Q: The target is UPF0346 protein LEUM_0763: MRKSDRSFYNWLMTNRNSMAANEVQQFANNAFLDSSFPKQSSDFDELSQYLEENTTYLMSMTTFDEAWSLYNAER

The starting antibody Fv, with heavy (HC) and light (LC) chains each numbered sequentially, is: VH: EVQLVQSGAEVKKPGSSVKVSCKASGYTFTRKIIHWVRQAPGQGLEWIGEIWPSGGTTKYNQKFKDRATLTVDKSTSTAYMELSSLRSEDTAVYYCARYNVDQPGFILAVWGQGTLVTVSS VL: DIQMTQSPSSVSASVGDRVTITCKASQSISNYLAWYQQKPGKSPKLLIYKASNLASGVPSRFSDSGSGTDFTLTISSLQPEDFATYFCQQRSSGSTTFGGGTKVEIK

Predicted starting complex, target first:
């Protein structure tokens, strides 16, 4: 299966978990509820800017840095 | 080669401020978070805070929130940590560090060489 | 606020000894625990990340175990280059916390 064809959002949604055991799972759960999320984007700079400027649910940009590294490792 | 190179040692008087620089090279500065950590002599490591260089968004350890200021200069790929109202217990080696690109896990894999700040009368 | 309690604060040991170091989190954390080695005058060096993953170039005599709140680092047969200070690090809830450190000294 070629996971590298998924947008960042679609990949992130595979990390949703009701237990929210870590920051990436918490990020996924909150992003699911974010109707403005750029769901088709795989552009690091677009996603980084969106998250920094337009969300309050991300615990820190370190959480995005980690999530992006996990996403890239699957691509 | 990814590198973080810090400014030199400083001797400060109580009540003053210090600003430590951390120049990054070998990667895209705006794409990785920078952390600051300190270590008093013979003591453990203490997280000060983090800064996202693209927009300058910060998060601080509550212990330092009122005295520490993290900034960046994107044009020189340099991060700065300023600590104000210095006291003798602020004597420590101050490190900048960033996350590894190749190994997720919230790890600080790239460290600056450290900057000794000595606070004495 | 997750606090990391590391013990012992120091240990005197001989080459060949088995050394164990523990870190206890004030509440359950995931496997986002890392271990660092630090020699005098040097920056910390990553040993183990995401619990149980050895960093590149780290000898197999280093291992860790644990989950939830209790984690241990084990050096199965201490070597002369292993005399150093060791720290655990956790990341959760938007902040990073280190243990207080364990100095491993030659006897």
């Amino acid at each position: 299966m070629r996971k590298s064809d998924r947008s960042f959002y679609n990949w992130l949604m595979t990390n949703r978990n009701s237990m929210a055991a870590n920051e990436v799972q918490q990020f996924a759960n909150n992003a699911f509820l974010d109707s403005s999320f750029p769901k088709q984007s795989s552009d690091f700079d677009e996603l980084s800017q969106y998250l920094e400027e337009n969300t309050t649910y991300l615990m820190s940009m370190t959480t995005f840095d980690e999530a992006w590294s996990l996403y890239n490792a699957e691509r | 080669e990814v590198q973080l190179v810090q400014s030199g040692a400083e001797v400060k008087k109580p009540g003053s401020s210090v600003k430590v620089s951390c120049k990054a090279s070998g990667y895209t500065f705006t794409r990785k978070i920078i952390h600051w950590v300190r270590q008093a002599p013979g003591q453990g490591l203490e997280w000060i805070g983090e800064i996202w260089p693209s927009g300058g968004t910060t998060k601080y350890n509550q212990k330092f929130k009122d005295r520490a200021t993290l900034t960046v200069d994107k044009s020189t790929s340099t991060a700065y940590m300023e600590l104000s109202s210095l006291r003798s217990e602020d004597t420590a080696v101050y490190y900048c560090a960033r996350y590894n690109v190749d190994q997720p896990g919230f790890i600080l894999a790239v460290w600056g060489q450290g900057t000794l700040v000595t606070v004495s009368s | 606020d997750i606090q990391m309690t590391q013990s012992p604060s120091s240990v005197s040991a001989s080459v060949g000894d088995r050394v164990t170091i523990t870190c206890k989190a004030s509440q359950s954390i995931s496997n986002y625990l890392a271990w660092y080695q630090q020699k005098p005058g040097k920056s910390p060096k990553l040993l183990i990340y995401k619990a149980s993953n050895l960093a590149s170039g780290v000898p197999s005599r280093f291992s860790d175990s644990g989950s939830g709140t209790d984690f241990t680092l084990t050096i199965s047969s201490l070597q002369p280059e292993d005399f150093a200070t060791y720290f655990c690090q956790q990341r959760s809830s938007g902040s990073t916390t280190f243990g207080g450190g364990t100095k491993v000294e030659i006897k």

A: The structures and binding effects described here, however plausible, are computed rather than measured.

Q: Tell me what HC R31N does to affinity for the target.

A: It is predicted to lower it sharply. HC R31, in CDR-H1, lies against target F44 and forms a salt bridge with target D45. Asparagine is shorter and neutral, so it probably serves neither partner well, though the mutant has no reliable modelled pose. The starting sequence remains the working design.

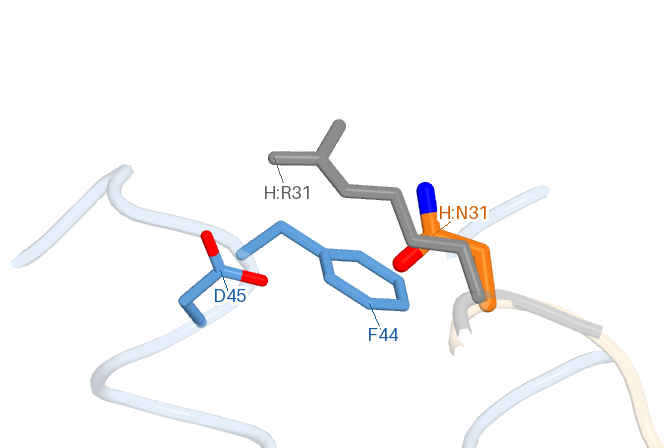
HC R31N overlaid on the earlier pose near target F44 and D45, with the old side chain gray, the new one orange and target residues blue. In every panel, a dashed line is a polar contact in that particular model; the text goes by what most predictions agree on, which may be fewer bonds.

Q: Is the HC G55R mutant worth pursuing for binding?

A: No, it is expected to bind far worse. The backbone of this CDR-H2 glycine hydrogen-bonds to target E52. An arginine near a glutamate sounds attractive, but no convincing complex emerges. The loop may need glycine's small size or flexibility to present its backbone.

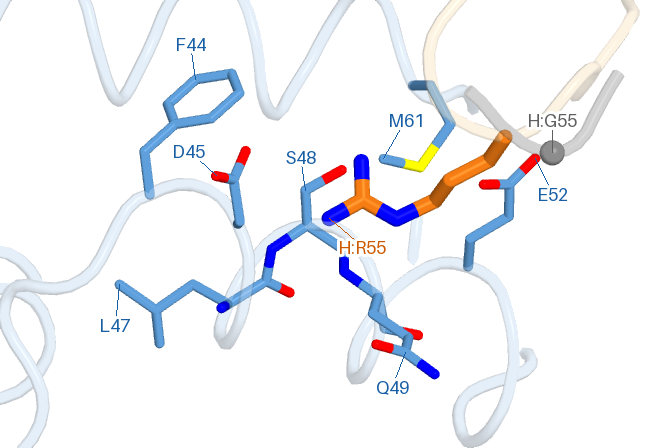
HC G55R overlaid on the earlier pose, with target residues including S48, Q49 and E52.

Q: After LC R91Y, how well does this antibody bind?

A: Much less well than before, the prediction says. LC R91, in CDR-L3, makes a salt bridge with target E23, hydrogen-bonds to target S60 and rests against target T62. Tyrosine cannot supply the positive charge, which may explain the loss, but its own placement is uncertain.

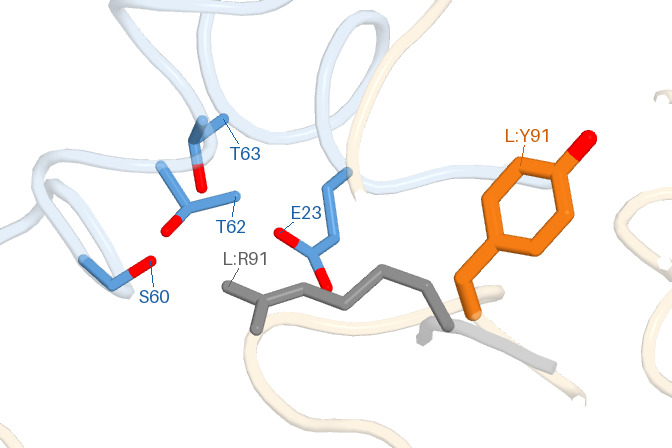
LC R91Y overlaid on the earlier pose beside target E23, S60, T62 and T63.

Q: If HC E50H were adopted, would it be worth keeping for binding purposes?

A: No, predicted binding declines steeply. HC E50, in CDR-H2, hydrogen-bonds to target S60 and T62. A carboxylate suits such hydroxyl-bearing residues, and a histidine ring probably cannot reproduce its geometry. There is no trustworthy structure of the mutant to check this against.

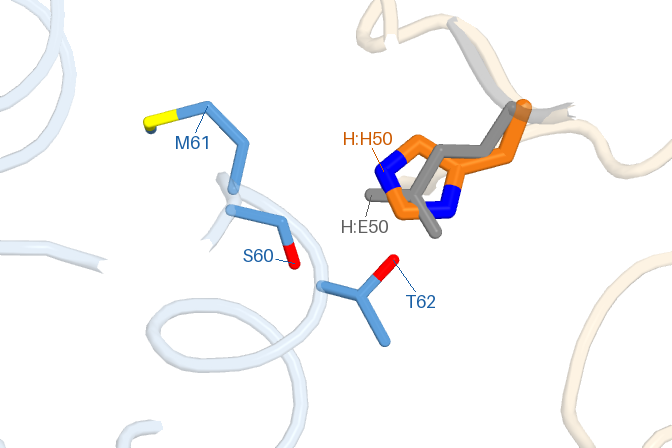
HC E50H overlaid on the earlier pose beside target S60, M61 and T62.

Q: Does HC P104Y compromise recognition of the target?

A: Yes, modelled recognition is badly compromised. HC P104, in CDR-H3, makes a nonpolar contact with target L70. How the mutant would sit is unclear, but tyrosine adds bulk and removes proline's backbone constraint, and either could disturb the loop.

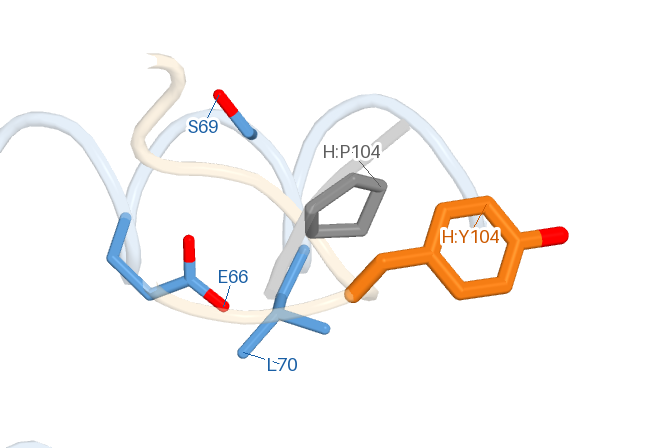
HC P104Y overlaid on the earlier pose beside target E66, S69 and L70.

Q: What does HC Y99R do to affinity?

A: It greatly lowers the computed affinity. HC Y99, in CDR-H3, sits against target T62. The acidic target residues D65 and E66 are nearby, yet arginine yields no dependable binding arrangement. Complementary charge apparently cannot replace the fit of the tyrosine.

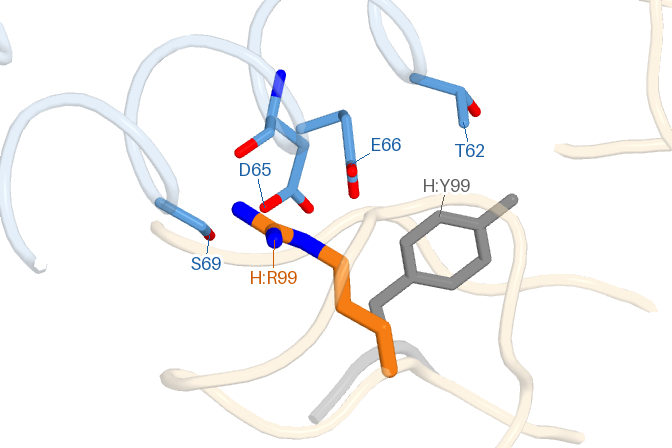
HC Y99R overlaid on the earlier pose beside target T62, D65, E66 and S69.

Q: Is LC G94T worth pursuing for binding?

A: No, it is predicted to bind worse. LC G94, in CDR-L3, hydrogen-bonds through its backbone to target E23, whereas threonine loses that bond and only grazes target M59. LC Y32 gains packing and a hydrogen bond to the backbone at target E23, and LC S93 settles against target M59. However, the hydrogen bonds from HC H35 to target T62 and from the HC F106 backbone to target E66 disappear. The new contacts seem not to repay those losses.

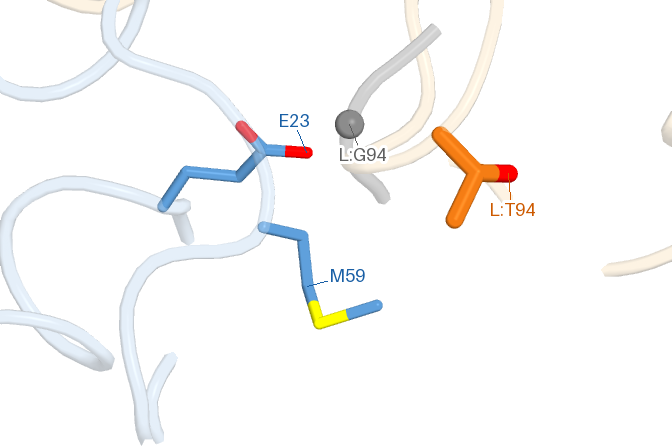
LC G94T with target E23 and M59.

Q: After LC S95R, how well does the antibody bind?

A: Far less well, going by the prediction. This CDR-L3 serine only brushes target E23, and the mutant cannot be placed with confidence, so the contacts do not explain the drop. The working design is still the starting sequence.

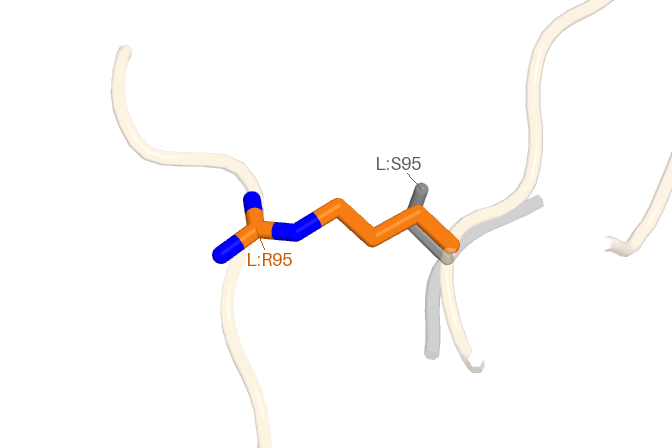
LC S95R overlaid on the earlier pose, with no target residue close enough to be drawn.

Q: Would HC K32R be worth keeping for binding purposes?

A: Yes, predicted binding improves, and the mutation enters the working design. HC K32, in CDR-H1, lies against target D65, forms a salt bridge with it and hydrogen-bonds to target S69. Arginine keeps the positive charge near that acidic surface, but makes only glancing contact with target F44 and D65. These contacts do not account for the gain.

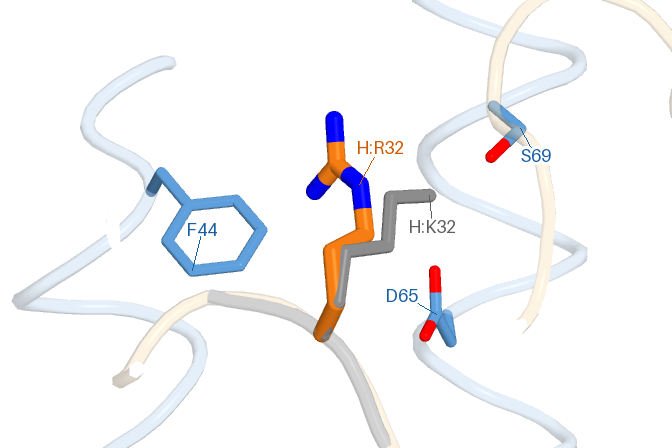
HC K32R with target F44, D65 and S69.

Q: With HC R32 in place, does HC V101P compromise recognition?

A: Yes, recognition is expected to suffer severely. HC V101, in CDR-H3, scarcely meets target D65 and S69, so lost contact is an unlikely cause. Proline restricts the backbone and removes its amide hydrogen, which might distort the loop, though the mutant's pose is unresolved.

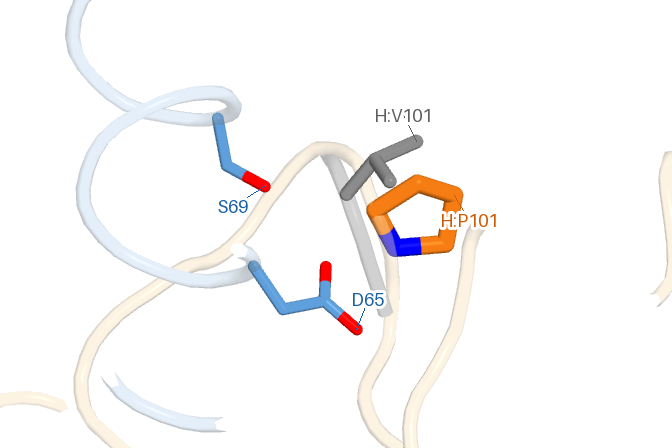
HC V101P overlaid on the earlier pose beside target D65 and S69.

Q: Tell me what HC Y99L does to affinity.

A: It lowers predicted affinity by a wide margin. In the current working design, HC Y99 presses against target D65 and E66 and hydrogen-bonds to the latter. Leucine is hydrophobic but has neither ring nor hydroxyl, and gives no reliable complex. Together with the arginine mutant, this suggests that the site favors a flat ring with a polar tip.

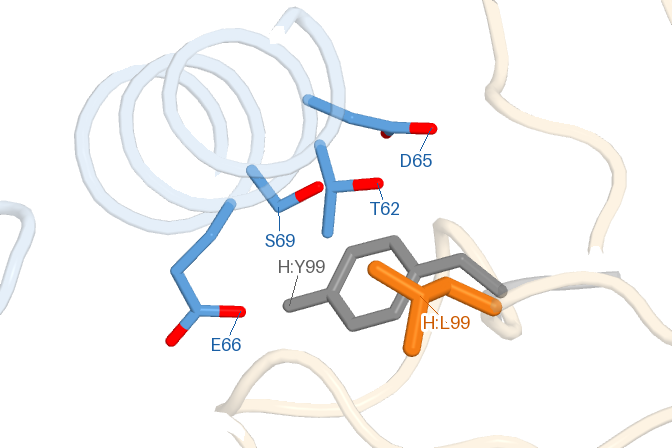
HC Y99L overlaid on the earlier pose beside target T62, D65, E66 and S69.

Q: Is the LC R91N mutant worth pursuing?

A: No, its computed binding is far worse. Asparagine hardly reaches target E23 and T62, and arginine's salt bridge to target E23 and hydrogen bond to target S60 are gone. HC T57 also loses its packing against target M61. Since tyrosine fares badly here too, the position probably needs reach and positive charge together.

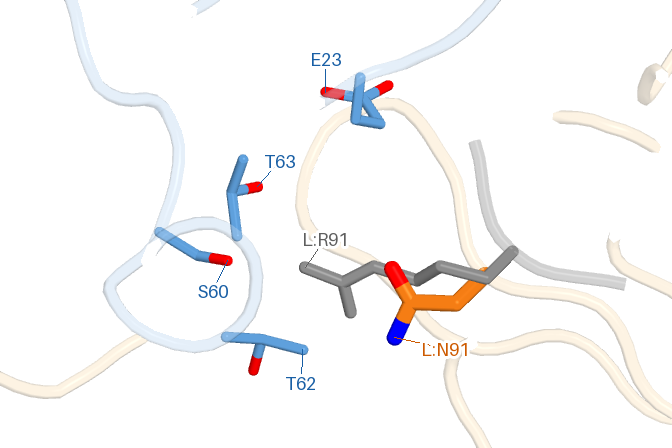
LC R91N with target E23, S60, T62 and T63.

Q: How well does the antibody bind after HC W52N?

A: It is predicted to bind much less well. HC W52, in CDR-H2, nestles against target F44, M61, F64 and D65 and hydrogen-bonds to target S48. With asparagine the antibody adopts a different pose, in which the new residue still bonds to target S48 but leans on target D45. The broad contact with the hydrophobic patch is lost, which is the likely cost.

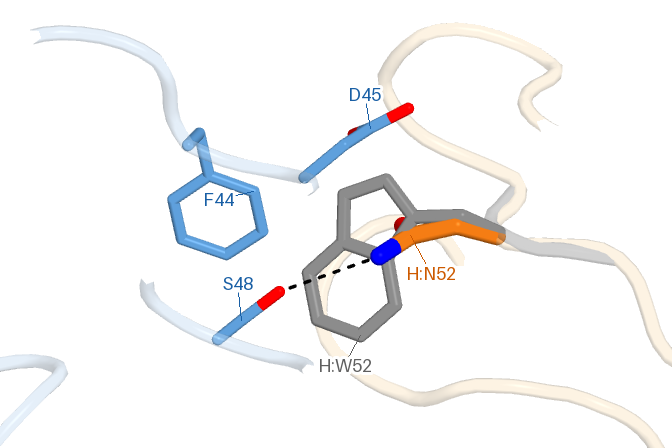
HC W52N, with the old binder overlaid on the new pose, beside target F44, D45 and S48.

Q: If LC K50I were adopted, would it be worth keeping?

A: No, modelled binding falls heavily. LC K50, in CDR-L2, has only marginal contact with target L70. Isoleucine might seem a natural partner for leucine, but the mutant has no well-defined pose, and the contacts leave the loss unexplained. The working design still carries HC K32R alone.

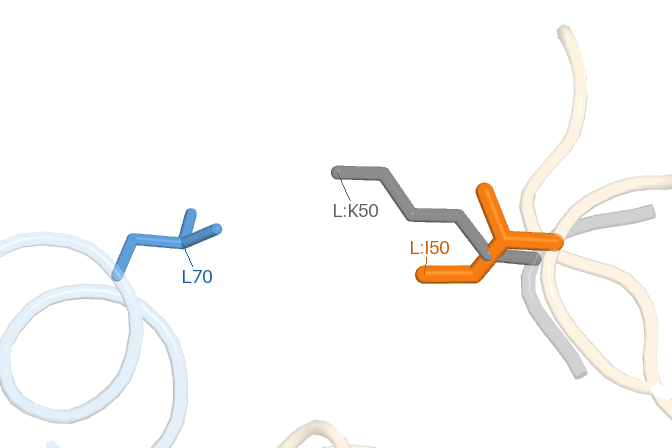
LC K50I overlaid on the earlier pose beside target L70.

Q: Does HC I33S compromise recognition of the target?

A: No, predicted recognition improves, and the mutation joins the working design. HC I33, in CDR-H1, lies against target M61, T62 and D65. Serine gives up that packing, keeps the backbone hydrogen bond to target D65 and adds a hydrogen bond to target T62. Elsewhere, HC R32 gains a salt bridge with target D65, HC F106 meets target T63, and LC Y32 rests against target E66. A small polar side chain may both suit the target's threonine and let neighboring loops settle closer.

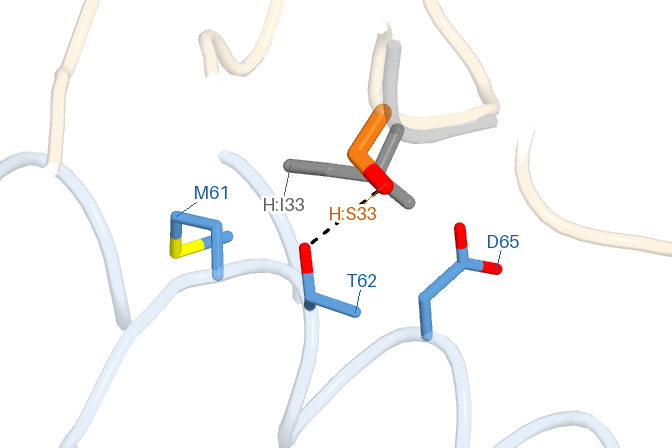
HC I33S with target M61, T62 and D65.

Q: Which design ranks highest overall?

A: The one carrying HC K32R and HC I33S, which is predicted to bind far better than the start and has a confidently modelled interface. Its sequence is: VH: EVQLVQSGAEVKKPGSSVKVSCKASGYTFTRRSIHWVRQAPGQGLEWIGEIWPSGGTTKYNQKFKDRATLTVDKSTSTAYMELSSLRSEDTAVYYCARYNVDQPGFILAVWGQGTLVTVSS VL: DIQMTQSPSSVSASVGDRVTITCKASQSISNYLAWYQQKPGKSPKLLIYKASNLASGVPSRFSDSGSGTDFTLTISSLQPEDFATYFCQQRSSGSTTFGGGTKVEIK

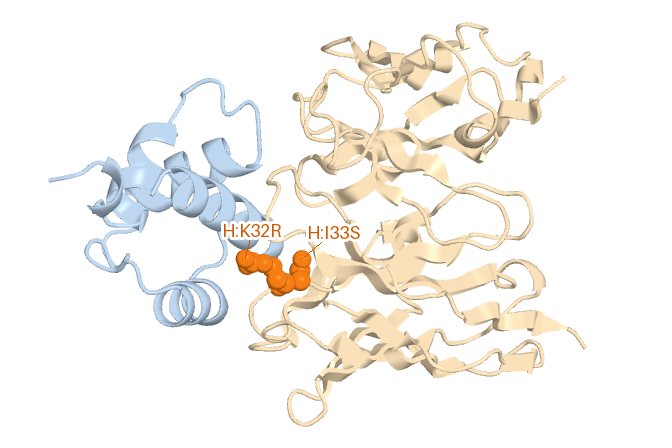
The whole final complex, with the target pale blue, the binder pale orange and the side chains changed by HC K32R and HC I33S as orange spheres.

Q: What does this target want from a binder?

A: The predictions favor a large aromatic at HC W52 to cover target F44, M61 and F64. They also favor long, positive side chains facing particular acids: HC R31 at target D45, HC R32 at target D65 and LC R91 at target E23. Around target T62 they favor hydrogen-bonding partners, namely HC E50, HC H35 and a small serine at HC 33, whose benefit is seen only with HC R32 already present. Along the target helix from T62 to L70, HC Y99, P104 and F106 supply rings for packing, and the tyrosine adds a hydrogen bond to target E66.

They disfavor enlarging HC G55 or LC G94, whose backbones bond to target E52 and E23 respectively, and replacing HC R31, HC W52 or LC R91 with a short neutral residue. They also argue against adding proline at HC 101, trading it for tyrosine at HC 104, or introducing arginine merely because an acid is nearby. Even positions with little contact, such as LC K50 and LC S95, should not be assumed free to change.